Single-residue changes in a minibinder designed against RNA polymerase subunit sigma-24

The target is RNA polymerase subunit sigma-24.

Target sequence: MDPRTALFQQHRPRLFGLAYRMLGSPADAEDVLHDAWLRWHAQEGTDLDDPEAWLVTVTTRLALDRLRRARTEREHYTGPWLPEPMPTDAERPEAEAERSESLSLSFLLLLERLSPEERAAFLLTEVFDYRHAEAAAILGIAEDACRQRTHRARTRLREGRPRFRVDAGTQRRLLQRFVAAMQRPDLASLRALFAEDAVHISDGGGVVRAALRPLHGAERLARLYQQVAGQLSGRAIRFELTTLNDAPALLIHEGDRLGTALWIEIDEAGERIAAVHALRHPDKLARLQAVTKTRAPTSLS

Starting binder sequence: MDDNNWEIEDDEEDFRPLVIKIEEGEYLVFIYNEDGNLVGYDEPKEKDDELDVEFYDEGKFETLKLRRK

In silico complex, binder last:
Amino acid sequence: MDPRTALFQQHRPRLFGLAYRMLGSPADAEDVLHDAWLRWHAQEGTDLDDPEAWLVTVTTRLALDRLRRARTEREHYTGPWLPEPMPTDAERPEAEAERSESLSLSFLLLLERLSPEERAAFLLTEVFDYRHAEAAAILGIAEDACRQRTHRARTRLREGRPRFRVDAGTQRRLLQRFVAAMQRPDLASLRALFAEDAVHISDGGGVVRAALRPLHGAERLARLYQQVAGQLSGRAIRFELTTLNDAPALLIHEGDRLGTALWIEIDEAGERIAAVHALRHPDKLARLQAVTKTRAPTSLS
Amino acid sequence: MDDNNWEIEDDEEDFRPLVIKIEEGEYLVFIYNEDGNLVGYDEPKEKDDELDVEFYDEGKFETLKLRRK
């Protein structure tokens, strides 16, 4: 392996982690990395003082350009937009990888509240630990502008941030109870799963059925899932508990097709479901299904 | 609390509503197509004895008005 290729591969997990958090799509992040690789290869013979800084700069700017176009398209998006999840290996050695709450699907969704510029500044400084002067240089802006963007980002994220994290065991247990309730539906059992102010958010991409707006309240969610469970009766349905973005998640298969990828947030007490996110967009699910069938460990920074 | 006192106005596609009253003036509505498949749901608020239901079905945005019988 030539030294330039080895150096790029050494930094790849960090570059991918940045692009993925910017874009909310593993496929788009891979495209950004491919473009960064081409530019890196074109630098052959150039002596760089700081190759990592160069790679981060190129990756950040490519991701920004892509996000700006995607955000314009999302203004015309039908219903809620949810990030594309990634299969992850929960058994990753701690010494070889550093997990971050900023990889969670809930956090990726919160990042959608930020402008592309705010998101980049926030990620560089708060997630990837660049000093404001360094992040400003990467972004091509004044240090004071970088500080202001980060401050605004922090404020906007605080307004929508989940109250606390809960361990994966609790999430898995609640998802298992959710599956059991879907297989033998009864209104009382379903109501018991949800916090009083729970929310259901679904992304059908304007292609398959999904709510155009979030649905609120334990009673409404219980009745929704009672009807959904009734629709699954008599079909070849398979529930698969898996790990997406370092957290438990549920895949619902309809025959050979992945029909839903679902993840939850837990309430402040750690006892009930506070949010259900149901990804039903066919293109996003097809990409997830393809990766799941060829499953390989994913290195994320 | 099924509320079968509602009907769809100008139903060109033979949709069938299931209307559940949550509390006074607040409803959860499920829409089924003629094959019995759930194709939409919404939580409209009652205004002037009407419910406005919006959903997306097979790439088509649908707006249905339900009127009290």

All structures and outcomes below are computed predictions, not laboratory measurements.

The first trial changes binder glutamate 62 to phenylalanine, and binding is expected to be stronger than that of the starting sequence. Neither residue, on strand 6, holds a steady target contact, so the benefit may be indirect. Elsewhere, binder Tyr27 and Glu43 gain hydrogen bonds to target Arg220 and His216, respectively, and binder Leu38 packs against target Arg209, while binder Tyr41 loses its bond to the backbone of target Ala211. Phe62 enters the parent sequence, the best design so far, on which each new change is made.

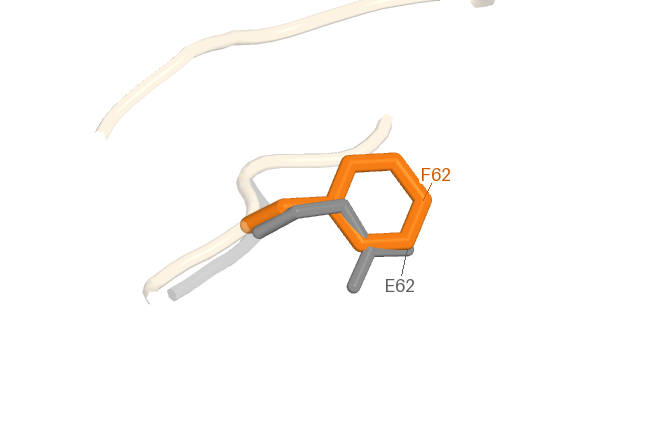
Binder glutamate 62 (gray) to phenylalanine (orange), with no target residue (blue in close-ups) near enough to draw. Throughout, dashed lines are the polar contacts of just the one model drawn; the text counts only contacts that most of the models share.

For binder tyrosine 56 to glutamate, the predicted outcome is a large loss of binding relative to the parent sequence. Tyr56, on strand 5, lies against target Thr78, Gly206 and Leu212 and shares a backbone hydrogen bond with target Ala210. Glutamate retains only the Thr78 and Gly206 contacts, suggesting that the aromatic ring covers the nonpolar leucine and helps seat the strand.

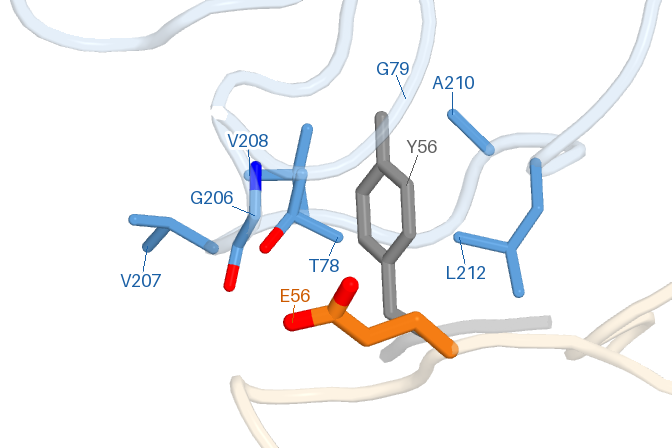
Binder tyrosine 56 to glutamate, with target residues including Thr78, Gly206, Ala210 and Leu212.

In this binder, aspartate 57 to leucine reduces predicted binding. Asp57, on strand 5, rests against target Arg209 and hydrogen bonds to its backbone, whereas leucine only grazes target Val207. Binder Glu43 also loses its bonds to target His216. A hydrocarbon side chain cannot replace the bond that Asp57 makes in this parent sequence, which may contribute to the loss.

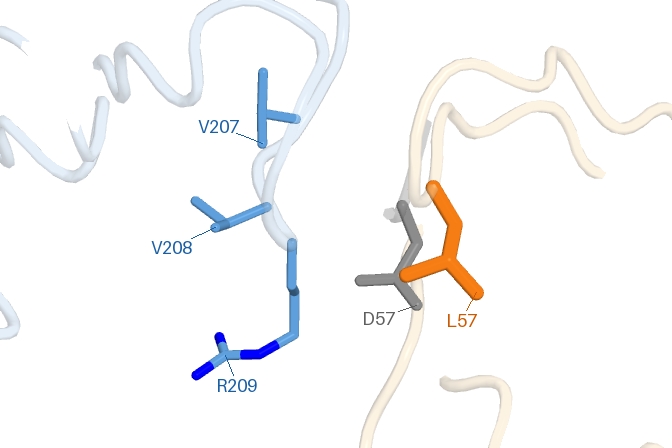
Binder aspartate 57 to leucine, with target Val207, Val208 and Arg209.

With binder aspartate 42 changed to alanine, modelled binding strength is far lower than for the parent sequence. Asp42, on strand 4, forms a salt bridge with target Arg213, while alanine has no lasting contact. The binder shifts, and its Tyr41 loses a hydrogen bond to target His200. The charge pair probably helps fix the binder's position.

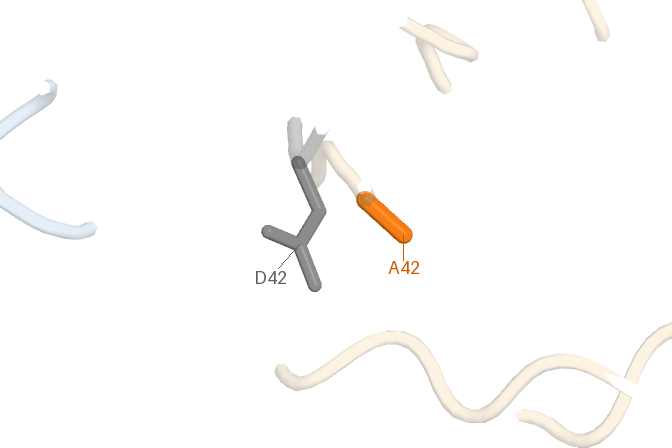
Binder aspartate 42 to alanine, with the old binder laid onto the new pose and no target residue near enough to draw.

Applied to the parent sequence, valine 39 to glutamate is predicted to disfavor binding. Both side chains, on strand 4, only brush target Arg209, and the added negative charge yields no salt bridge. The cost may arise nearby, where binder Leu38 and Tyr41 lose their packing against target Arg209 and Ala210, respectively.

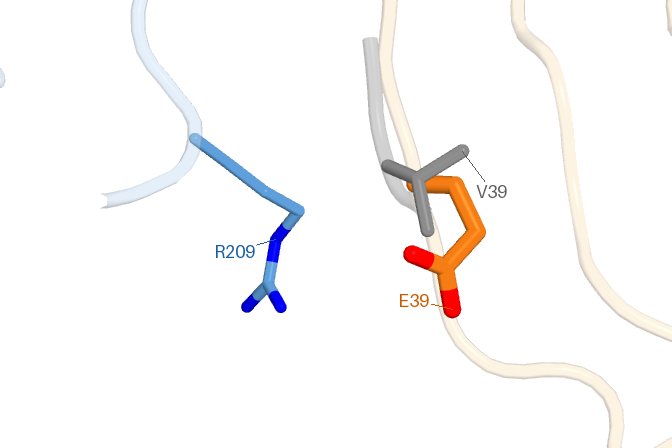
Binder valine 39 to glutamate, with target Arg209.

For binder glutamate 43 to serine, binding is expected to be stronger than that of the parent sequence. Glu43, in a loop, packs against target Leu215, His216 and Arg220, with hydrogen bonds to the histidine and a salt bridge to the arginine. Serine makes just a hydrogen bond to target Arg220. The contacts alone do not explain the gain, although a small neutral side chain may cost less to remove from water than a carboxylate. Ser43 is carried forward with Phe62.

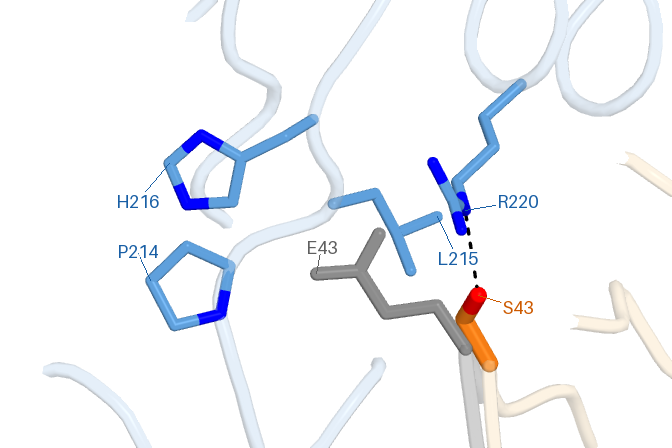
Binder glutamate 43 to serine, with target Pro214, Leu215, His216 and Arg220.

The predicted outcome for binder aspartate 2 to glutamate, against the new parent sequence, is neither a gain nor a loss. Asp2, in a loop, forms a salt bridge with target Arg223 that the longer glutamate does not maintain. This pairing near the chain's end appears to add little.

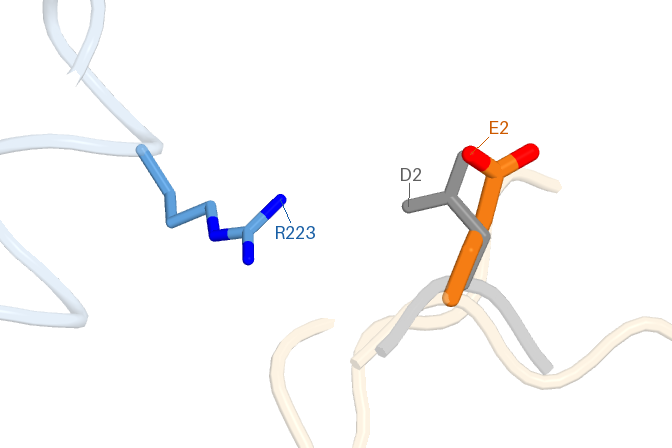
Binder aspartate 2 to glutamate, with target Arg223.

In this binder, glutamate 58 to aspartate sharply reduces predicted binding. Glu58, in a loop, shares a backbone hydrogen bond with target Val207. The variant cannot be placed reliably on the target, so its contacts are unknown. Because the charge is unchanged, the shorter side chain may act by altering the loop's preferred shape.

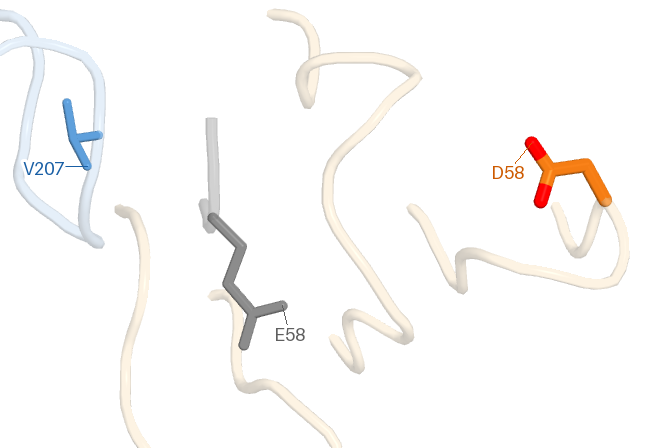
Binder glutamate 58 to aspartate, with the variant laid onto the earlier pose beside target Val207.

With binder isoleucine 22 changed to methionine, computed binding strength seems level with the parent sequence. Ile22, on strand 2, leans against target Arg220. Methionine preserves this contact and also reaches target Glu219, without evident benefit. Either nonpolar side chain presumably suits the hydrocarbon portion of the arginine.

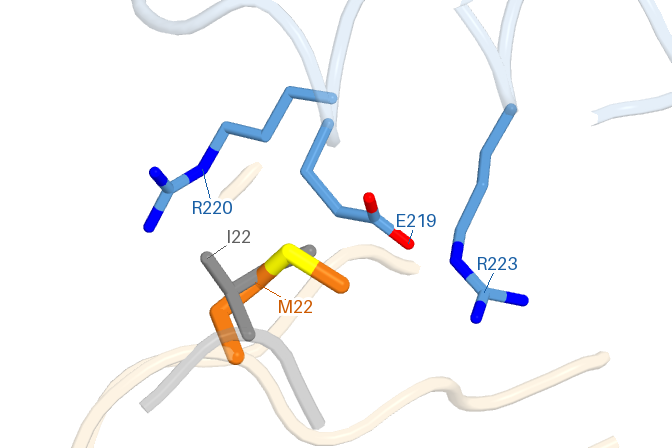
Binder isoleucine 22 to methionine, with target Glu219, Arg220 and Arg223.

Applied to the parent sequence, lysine 47 to serine is predicted to be about neutral for binding. Neither residue engages the target steadily, consistent with a loop position that contributes little to the interface.

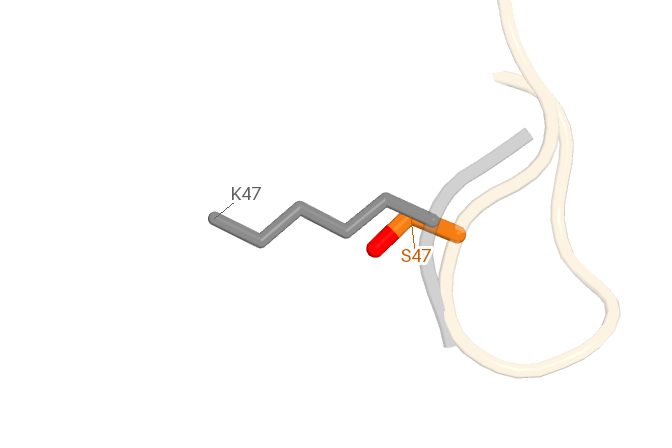
Binder lysine 47 to serine, with no target residue near enough to draw.

For binder tyrosine 32 to arginine, binding is expected to be weaker than that of the parent sequence. Both residues hydrogen bond from strand 3 to target Gln227, but with arginine, target Gln231 loses its bond to the backbone of binder Gly36 and its packing with binder Leu38. The rigid ring may support those neighbors better than a flexible, charged chain does.

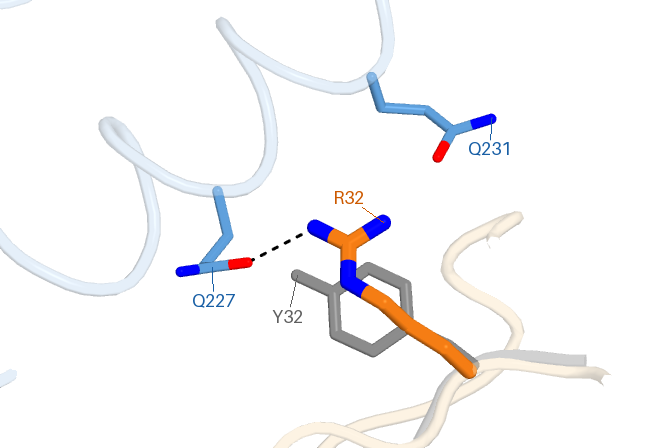
Binder tyrosine 32 to arginine, with target Gln227 and Gln231.

The computed outcome for binder phenylalanine 30 to tryptophan is a large loss of binding relative to the parent sequence. Phe30, on strand 3, sits against Arg223, Leu224 and Gln227 of a target helix. The variant has no dependable placement from which to read contacts, but its larger ring may be too bulky for this site.

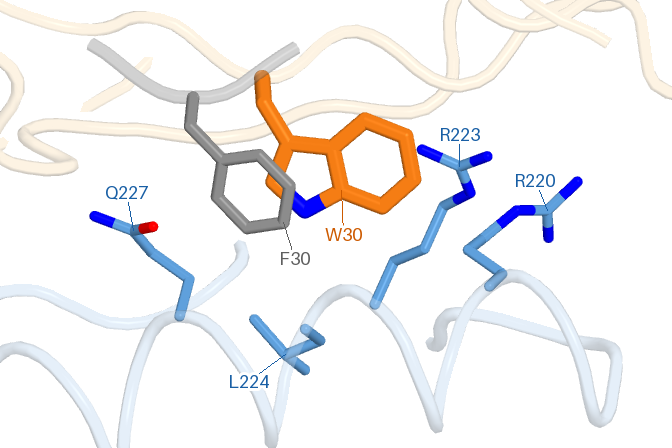
Binder phenylalanine 30 to tryptophan, with target Arg220, Arg223, Leu224 and Gln227.

In the binder that now carries Ser43, aspartate 57 to leucine leaves predicted binding essentially unaltered. Here Asp57 only skims target Val207 and Arg209, and leucine skims Val207 alone. Binder Phe30 loses contact with target Arg223, and binder Gly59 its backbone bond to target Val207, without apparent cost. The earlier penalty may vanish because Asp57 no longer has a hydrogen bond to the target to lose.

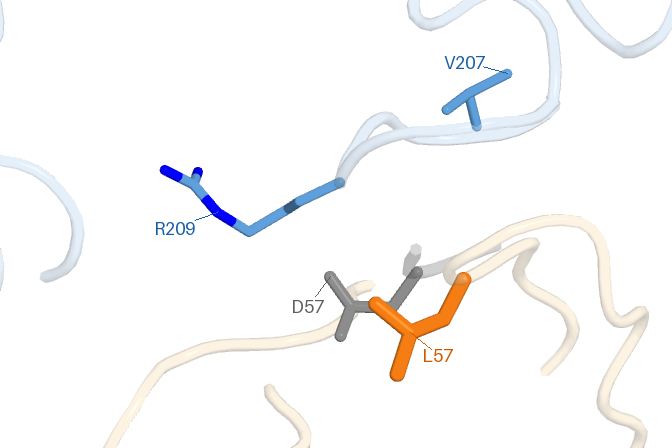
Binder aspartate 57 to leucine, with target Val207 and Arg209.

With binder aspartate 57 changed to methionine, modelled binding strength seems level with the parent sequence. Methionine makes no persistent contact, suggesting that the aspartate's light touch on target Val207 and Arg209 is dispensable.

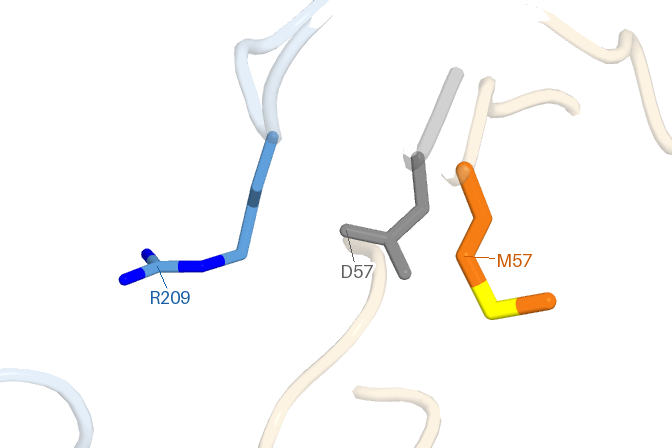
Binder aspartate 57 to methionine, with target Arg209.

Applied to the parent sequence, isoleucine 22 to glutamate strongly disfavors predicted binding. Glutamate still packs against target Arg220 and adds a salt bridge to it. However, binder Ser43 loses its bond to that arginine, and binder Leu38 and Tyr41 no longer pack against target Arg209. The carboxylate may compete for Arg220 or be costly to bury where isoleucine and methionine both fit.

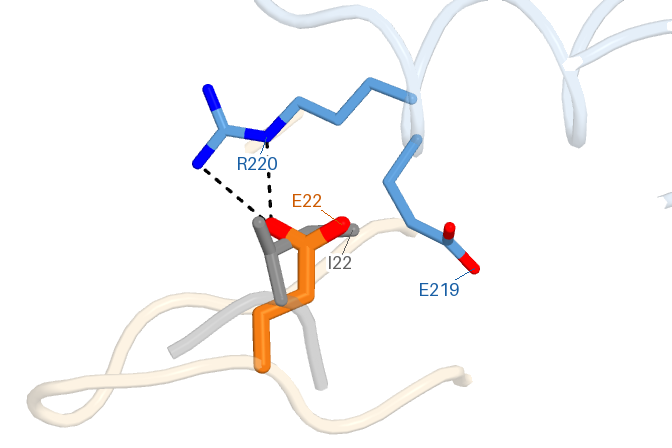
Binder isoleucine 22 to glutamate, with target Glu219 and Arg220.

For binder aspartate 57 to tyrosine, binding is expected to be on par with that of the parent sequence. The marginal contacts with target Val207 and Arg209 disappear and the ring finds no steady partner. As with leucine and methionine, the position appears permissive once Ser43 is present.

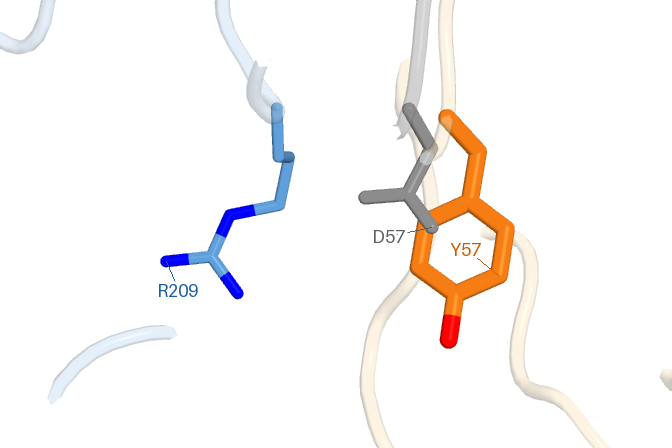
Binder aspartate 57 to tyrosine, with target Arg209.

The best design overall retains only glutamate 62 to phenylalanine and glutamate 43 to serine. It has a confidently modelled interface and is predicted to bind far better than the starting sequence.

Final binder sequence: MDDNNWEIEDDEEDFRPLVIKIEEGEYLVFIYNEDGNLVGYDSPKEKDDELDVEFYDEGKFFTLKLRRK

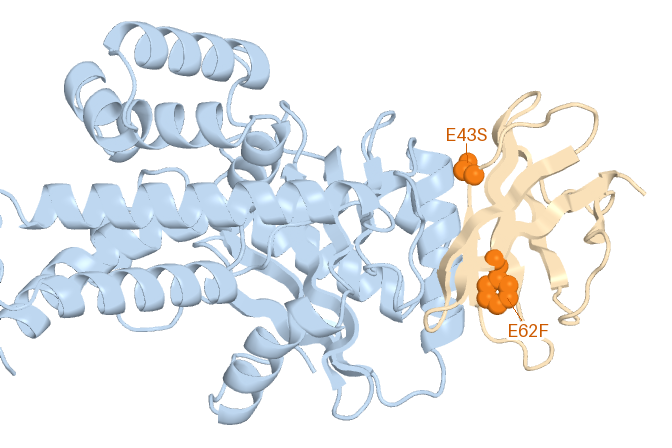
The final complex, with the target pale blue, the binder pale orange and the changed side chains, Ser43 and Phe62, as orange spheres.

The predictions favor a binder that meets the target helix around Arg220, Arg223, Leu224 and Gln227 with nonpolar and aromatic side chains: isoleucine or methionine at 22, phenylalanine at 30 and tyrosine at 32. Along the target loop from Gly206 to Arg213, they favor the binder's aromatic Tyr56, its acidic Asp42 and its Glu58, which binds through the backbone. Binder Leu28, Leu38 and Tyr41 contact both the helix and nearby loop residues but remain untested. Small, polar serine is preferred to glutamate at binder position 43, and phenylalanine is preferred at 62 despite having no steady contact. Binder positions 2, 47 and, with Ser43 present, 57 tolerate the changes tried.

In the binder, the predictions argue against glutamate at 22, 39 or 56, tryptophan at 30, arginine at 32, alanine at 42 and aspartate at 58. Although this target surface is rich in arginine, they favor preserving the packing and the salt bridge from binder Asp42 over adding negative charge at the positions tested.